The target is RadB, a DNA repair and recombination protein from a Candidatus Bathyarchaeota archaeon. Its binding site is a largely helical surface that mixes aromatic, aliphatic and charged side chains.

The target sequence, which may represent one domain, is: MVSSEAYREKMIIPFGCMKIDELFDGGLKVGELTLVYGDYGTGKTLLCFMVTLKCLEKGYKVIYVTTEKPFAIERLVQLAEKTVLEDMKKEILKNLIVITPENFLEQTEIVYKLEFFITQKVKLVIFDSITERYREVLSGKKASIWANKVLNEQMALLKYIASSKEISIIVTGNTTDVISSSSQVGKDVVASKVIKYWCDNIIRLERKDDERILTVEVKKGTSKNISIKFKITSEGISYGYD

The starting design is a 64-residue minibinder: MYIELRKLVLELIKKAVAGDPEAKKLAEKLLAIAKEERSKSTNGKKAFYQAQIDVIEAILEELQ

All structures and binding effects here are predicted by computation rather than measured in a laboratory. The binder meets RadB with its first and third helices. Residues numbered below 100 belong to the binder, and those above 100 to the target. Each mutant is built on and compared with the parent sequence, meaning the best design so far.

We begin with Ile3Phe in helix 1, where the isoleucine rests against the target's Glu115 and Tyr160. We'd expect this mutant to bind more strongly than the starting design, and it becomes the parent sequence. Phenylalanine keeps those neighbors and also reaches Leu157 and Ile161, so its larger ring probably covers more hydrophobic surface.

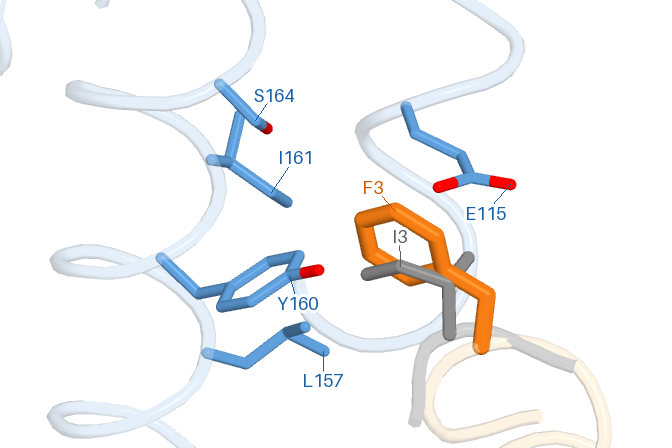
Ile3Phe beside target Glu115, Leu157, Tyr160 and Ile161, with the old side chain gray, the new one orange and target residues blue. Throughout, dashed lines are the polar contacts of just the one model drawn; the discussion ignores those that don't recur across predictions.

Consider Ala47Gln+Ala51Leu+Val55Leu in helix 3. Ala47 grazes the target's Trp198, Ala51 sits against Glu153, and Val55 meets Lys149, Val150 and Glu153. Predicted binding worsens greatly. Gln47 still only grazes Trp198, Leu51 merely brushes Asn152 and Ala156, and Leu55 retains just Val150. Helix 1 also loses contact with Tyr160. The larger side chains may prevent close seating, though no single edit can be blamed.

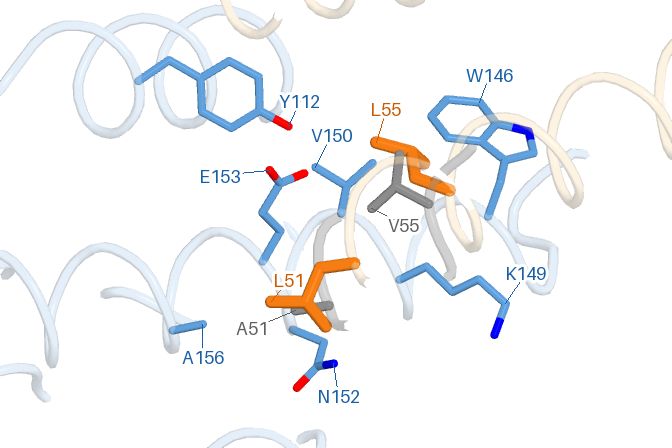
Val55Leu and Ala51Leu near target Lys149, Val150, Asn152, Glu153 and Ala156.

In Val17Leu+Ala47Arg+Phe48Leu, the valine being replaced touches the target's Trp146, the alanine skims Trp198, and the phenylalanine contacts Ala156, Lys159, Tyr160 and Trp198. The mutant is predicted to associate more readily with RadB, and these edits carry forward. Leu17 stays on Trp146, Arg47 lies against Trp198, and Leu48 settles among Ala156, Leu157 and Tyr160, while Phe3 leaves Glu115 and Tyr160. Arginine often pairs well with aromatic rings, but the credit belongs to the whole set.

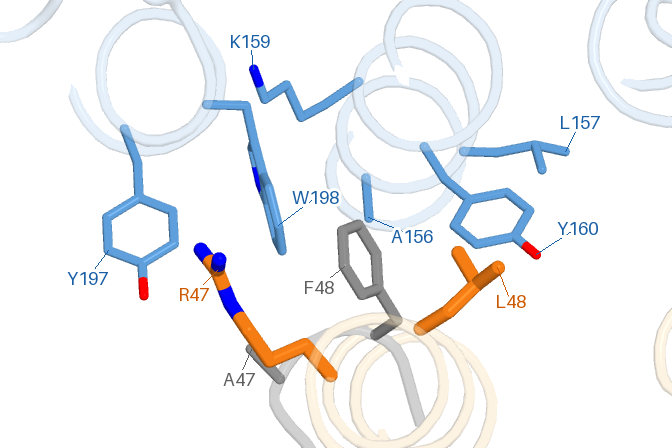
Phe48Leu and Ala47Arg with target Ala156, Leu157, Tyr160 and Trp198.

Leu10Phe replaces a helix 1 leucine lying against the target's Glu109 and Tyr112. It is predicted to leave affinity about the same, so the parent sequence stays. The ring adds Leu105 and Thr108 as neighbors, a reminder that extra contacts need not bring a gain.

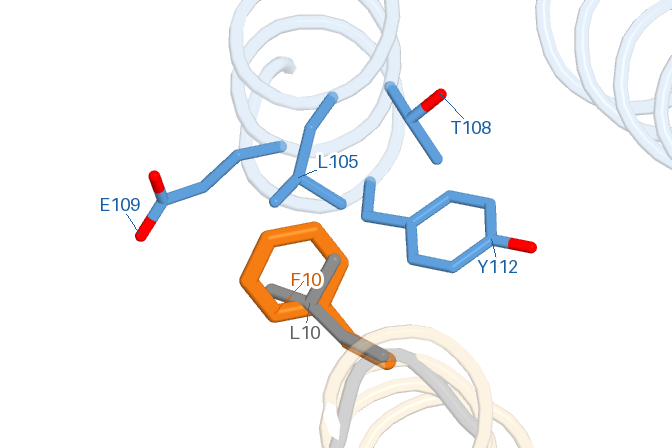
Leu10Phe among target Leu105, Thr108, Glu109 and Tyr112.

Next is Arg6Pro+Leu48Ile+Ala58Leu. Arg6 forms a salt bridge with the target's Glu115, hydrogen-bonds to the Tyr112 backbone, and touches Tyr112 and Leu157. Leu48 contacts Ala156, Leu157 and Tyr160, while Ala58 faces Trp146 and Lys149. The modelled interaction is far weaker than that of the parent sequence, with no reliable bound arrangement. Proline is a plausible culprit, since it disrupts helices and cannot replace arginine's polar bonds, but the other edits may contribute.

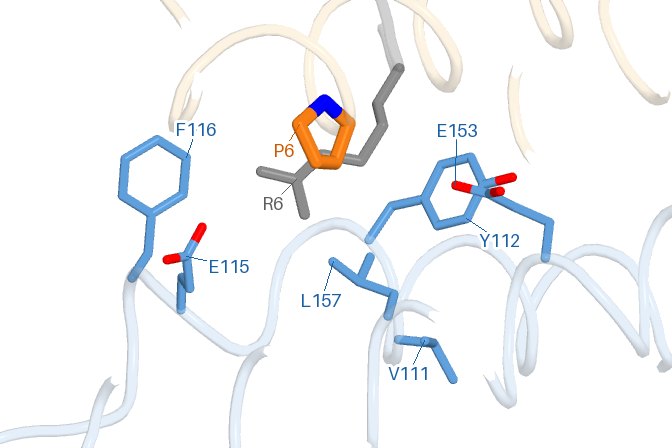
Arg6Pro near target Tyr112, Glu115 and Leu157.

If we introduce Ala58Ile alone, changing the small helix 3 residue beside the target's Trp146 and Lys149, we can expect looser binding. Isoleucine adds Ile145, but binder Glu62 loses its hydrogen bond and packing with Trp146. The branched side chain probably crowds this end of the interface.

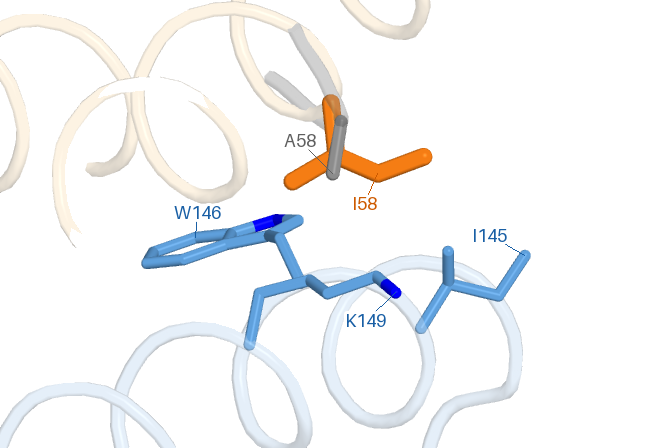
Ala58Ile beside target Ile145, Trp146 and Lys149.

Leu10Gln+Arg47Ala+Leu48Lys alters the residues that respectively meet the target's Glu109 and Tyr112, its Trp198, and its patch of Ala156, Leu157 and Tyr160. We'd expect binding far weaker than that of the parent sequence. The mutant cannot be placed on RadB with confidence. Making these leucines polar while trimming the arginine likely sacrifices nonpolar contact on both helices.

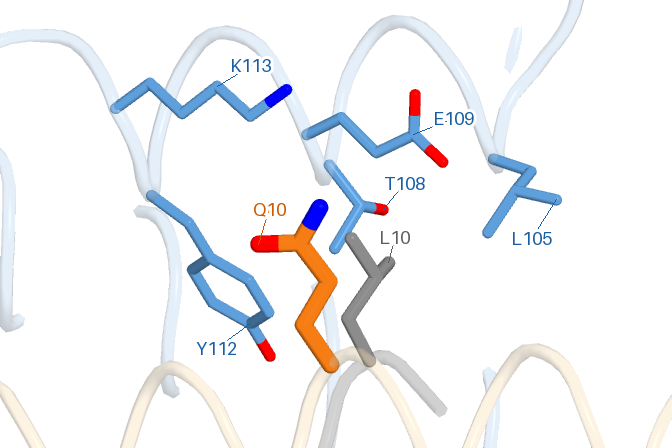
Leu10Gln near target Leu105, Glu109 and Tyr112.

Now take Ile13Gln+Lys14Ala+Ala51Gly, where Ile13 touches the target's Trp146, Lys14 touches Leu105, and Ala51 touches Glu153. Computed binding deteriorates sharply. Gln13 keeps Trp146 and gains a hydrogen bond to Tyr112, but Ala14 and Gly51 hardly reach their partners, and binder Gln52 leaves Glu153. The new bond may not repay the lost packing, and glycine may also destabilize helix 3.

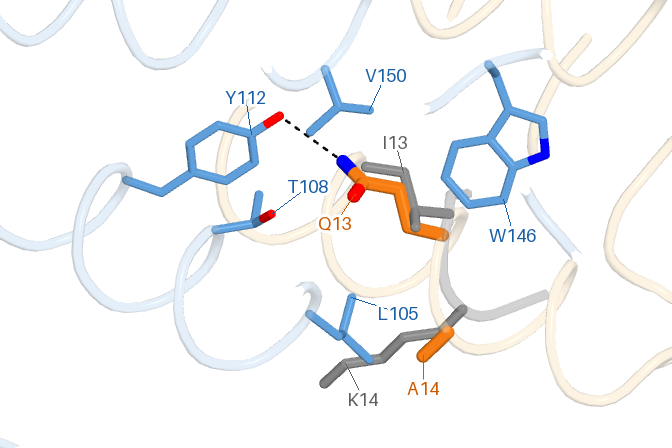
Ile13Gln and Lys14Ala with target Leu105, Tyr112 and Trp146.

With Ile13Met+Leu48Met+Glu62Ile, we change an isoleucine against the target's Trp146, the leucine on Ala156, Leu157 and Tyr160, and the glutamate hydrogen-bonded to Trp146. Predicted association is much poorer. Met13 shifts to Thr108, Tyr112 and Val150, Met48 holds only Tyr160, and Ile62 touches Trp146 without bonding to it. Binder Leu17 also leaves that ring. A poorer grip on Trp146 may outweigh a new salt bridge from binder Lys14 to Glu109.

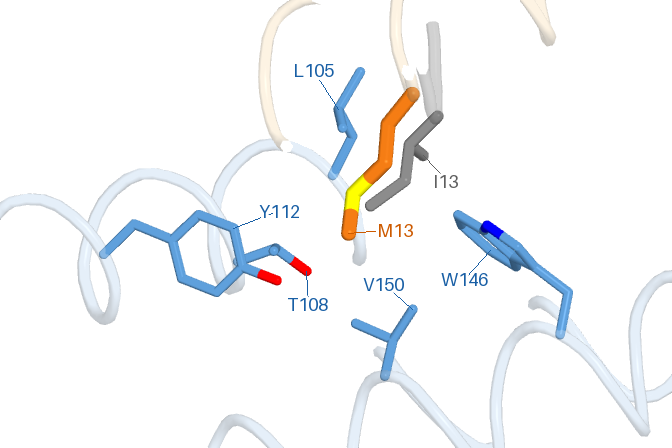
Ile13Met among target Thr108, Tyr112, Trp146 and Val150.

The mutant Tyr2Trp+Ala51Ser+Val55Lys centers on the target's Glu153. Tyr2 hydrogen-bonds to it and touches Leu157, Ala51 rests on it, and Val55 contacts it along with Lys149 and Val150. Affinity is predicted to fall steeply, and no trustworthy complex emerges. Lysine could in principle pair with Glu153, but it may be too long for this spot and repelled by Lys149. The edits' effects cannot be separated.

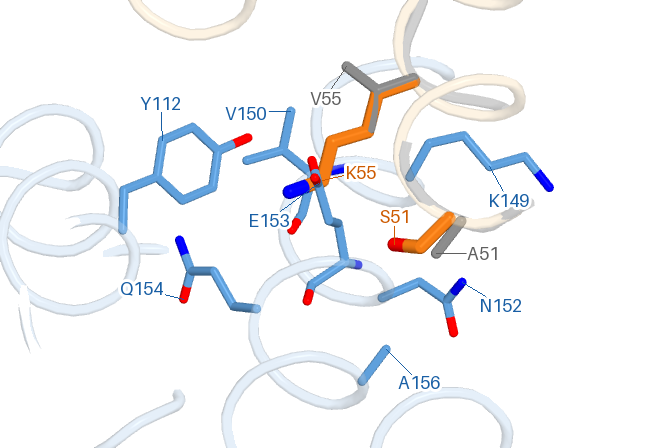
Val55Lys and Ala51Ser, laid onto the pose of the parent sequence, near target Lys149, Val150 and Glu153.

In Ile13Phe+Lys45Met+Gln52Leu, the original residues contact the target's Trp146, Tyr160 and Glu153, respectively. The computed interaction is far weaker than that of the parent sequence. Those contacts persist and Phe13 adds Leu105, yet the Arg6 salt bridge to Glu115 and the Glu62 hydrogen bond to Trp146 disappear. Perhaps the new side chains shift the binder enough to break these polar links.

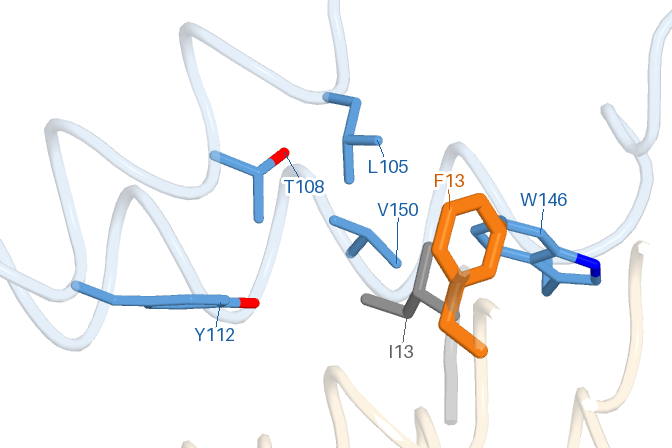
Ile13Phe near target Leu105, Tyr112 and Trp146.

If we introduce Ala58Tyr, again beside the target's Trp146 and Lys149, we can expect much looser binding. Tyrosine reaches Ile145 and hydrogen-bonds to the Lys142 backbone, but binder Val55 loses Glu153, Ile59 loses Trp146, and Lys14 loses Leu105. As with isoleucine, bulk here seems to displace the binder's other contacts.

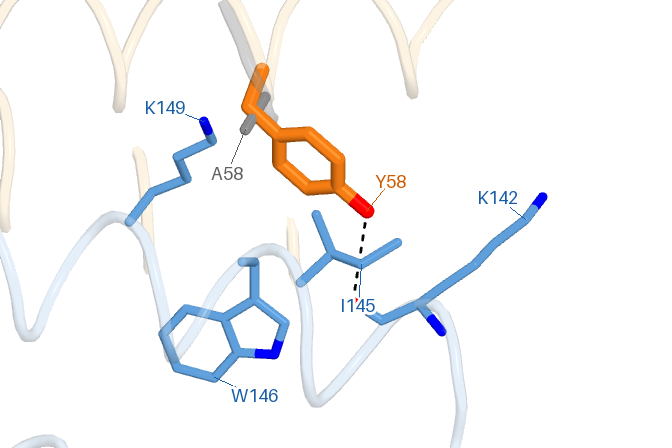
Ala58Tyr with target Lys142, Ile145, Trp146 and Lys149.

Gly19Asp+Lys45Leu+Leu48Val changes a loop glycine with no lasting target contact, a lysine against Tyr160, and the leucine on Ala156, Leu157 and Tyr160. We'd expect stronger binding, and this mutant becomes the parent sequence. Asp19 forms a salt bridge with the target's Lys142, while Leu45 and Val48 keep their predecessors' partners. Binder Phe3 regains Glu115, although Tyr2 loses its bond to Glu153. The charge pair and a more hydrophobic neighbor for Tyr160 may both help.

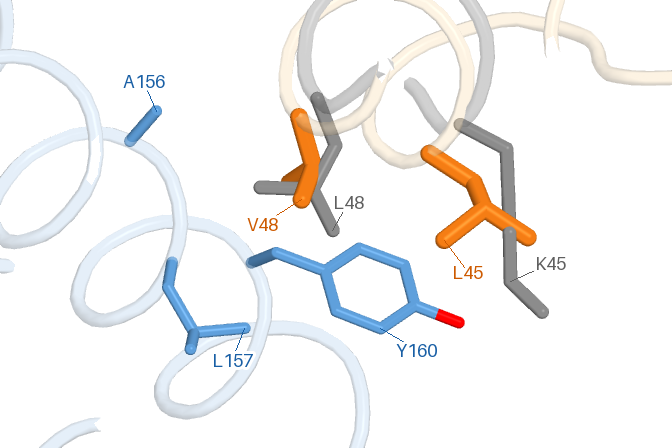
Leu48Val and Lys45Leu against target Ala156, Leu157 and Tyr160.

Consider Val9Leu+Ile13Leu+Glu61Lys. Val9 touches the target's Tyr112, Ile13 touches Trp146, and Glu61 has no persistent partner on RadB. Predicted binding improves, so these edits are kept. Leu9 stays on Tyr112, Leu13 spans Leu105, Trp146 and Val150, and Lys61 remains unengaged. Leucine's shape may suit the hydrophobic patch around position 13, although that edit is not tested alone.

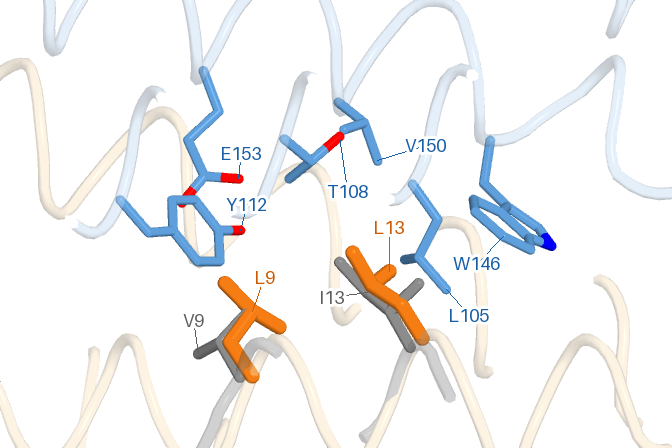
Ile13Leu and Val9Leu with target Leu105, Tyr112, Trp146 and Val150.

In Phe3Tyr+Leu9Met+Arg47Glu, the outgoing Phe3 now contacts the target's Glu115 and Phe116, Leu9 meets Tyr112, and Arg47 lies against Trp198 while hydrogen-bonding to Tyr197. Predicted association is about as favorable as before, and the parent sequence stands. The new residues preserve the packing, but Glu47 lacks the bond to Tyr197. That bond may be dispensable, unless the other edits compensate.

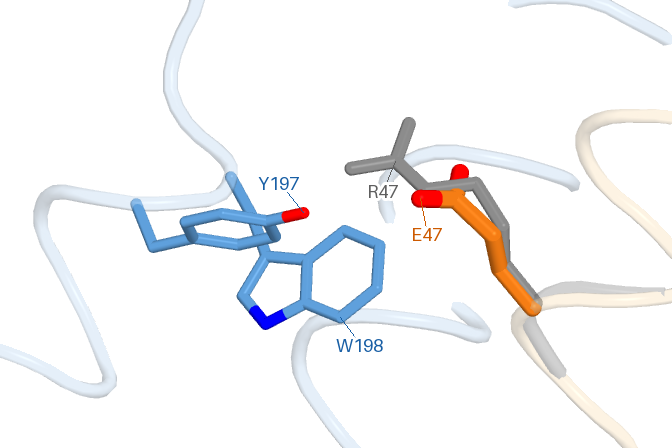
Arg47Glu beside target Tyr197 and Trp198.

The best design overall carries Ile3Phe+Val9Leu+Ile13Leu+Val17Leu+Gly19Asp+Lys45Leu+Ala47Arg+Phe48Val+Glu61Lys. It is predicted to bind far better than the starting design, with a confidently modelled interface.

Its sequence is: MYFELRKLLLELLKKALADDPEAKKLAEKLLAIAKEERSKSTNGLKRVYQAQIDVIEAILKELQ

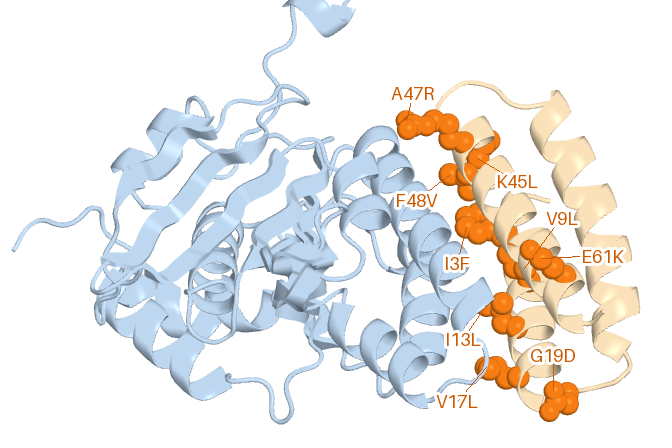
The final complex, with the target pale blue, the binder pale orange, and side chains that differ from the start as orange spheres.

The predictions favor a binder that covers RadB's exposed aromatics with well-sized hydrophobic side chains. On helix 1, that means an aromatic at position 3 near the target's Glu115 and Phe116, nonpolar residues at 9 and 10 against Tyr112, and leucines at 13 and 17 against Trp146. On helix 3, Leu45 and a leucine or valine at 48 suit the Tyr160 patch, while a long side chain at 47 reaches Trp198. The favored polar links join binder Arg6 to Glu115, Asp19 to Lys142, Gln52 to Glu153, and Glu62 to Trp146. Most of these preferences come from combined edits and remain tentative.

The clearest predicted penalty is for bulk at position 58, where alanine beats both isoleucine and tyrosine. Ala51 and Val55 also look best left compact, since every mutant that changes them fares much worse. Less directly, the predictions argue against proline at 6, polar replacements at 10 and 48, and new contacts gained at the expense of the existing fit around Trp146 and Glu153.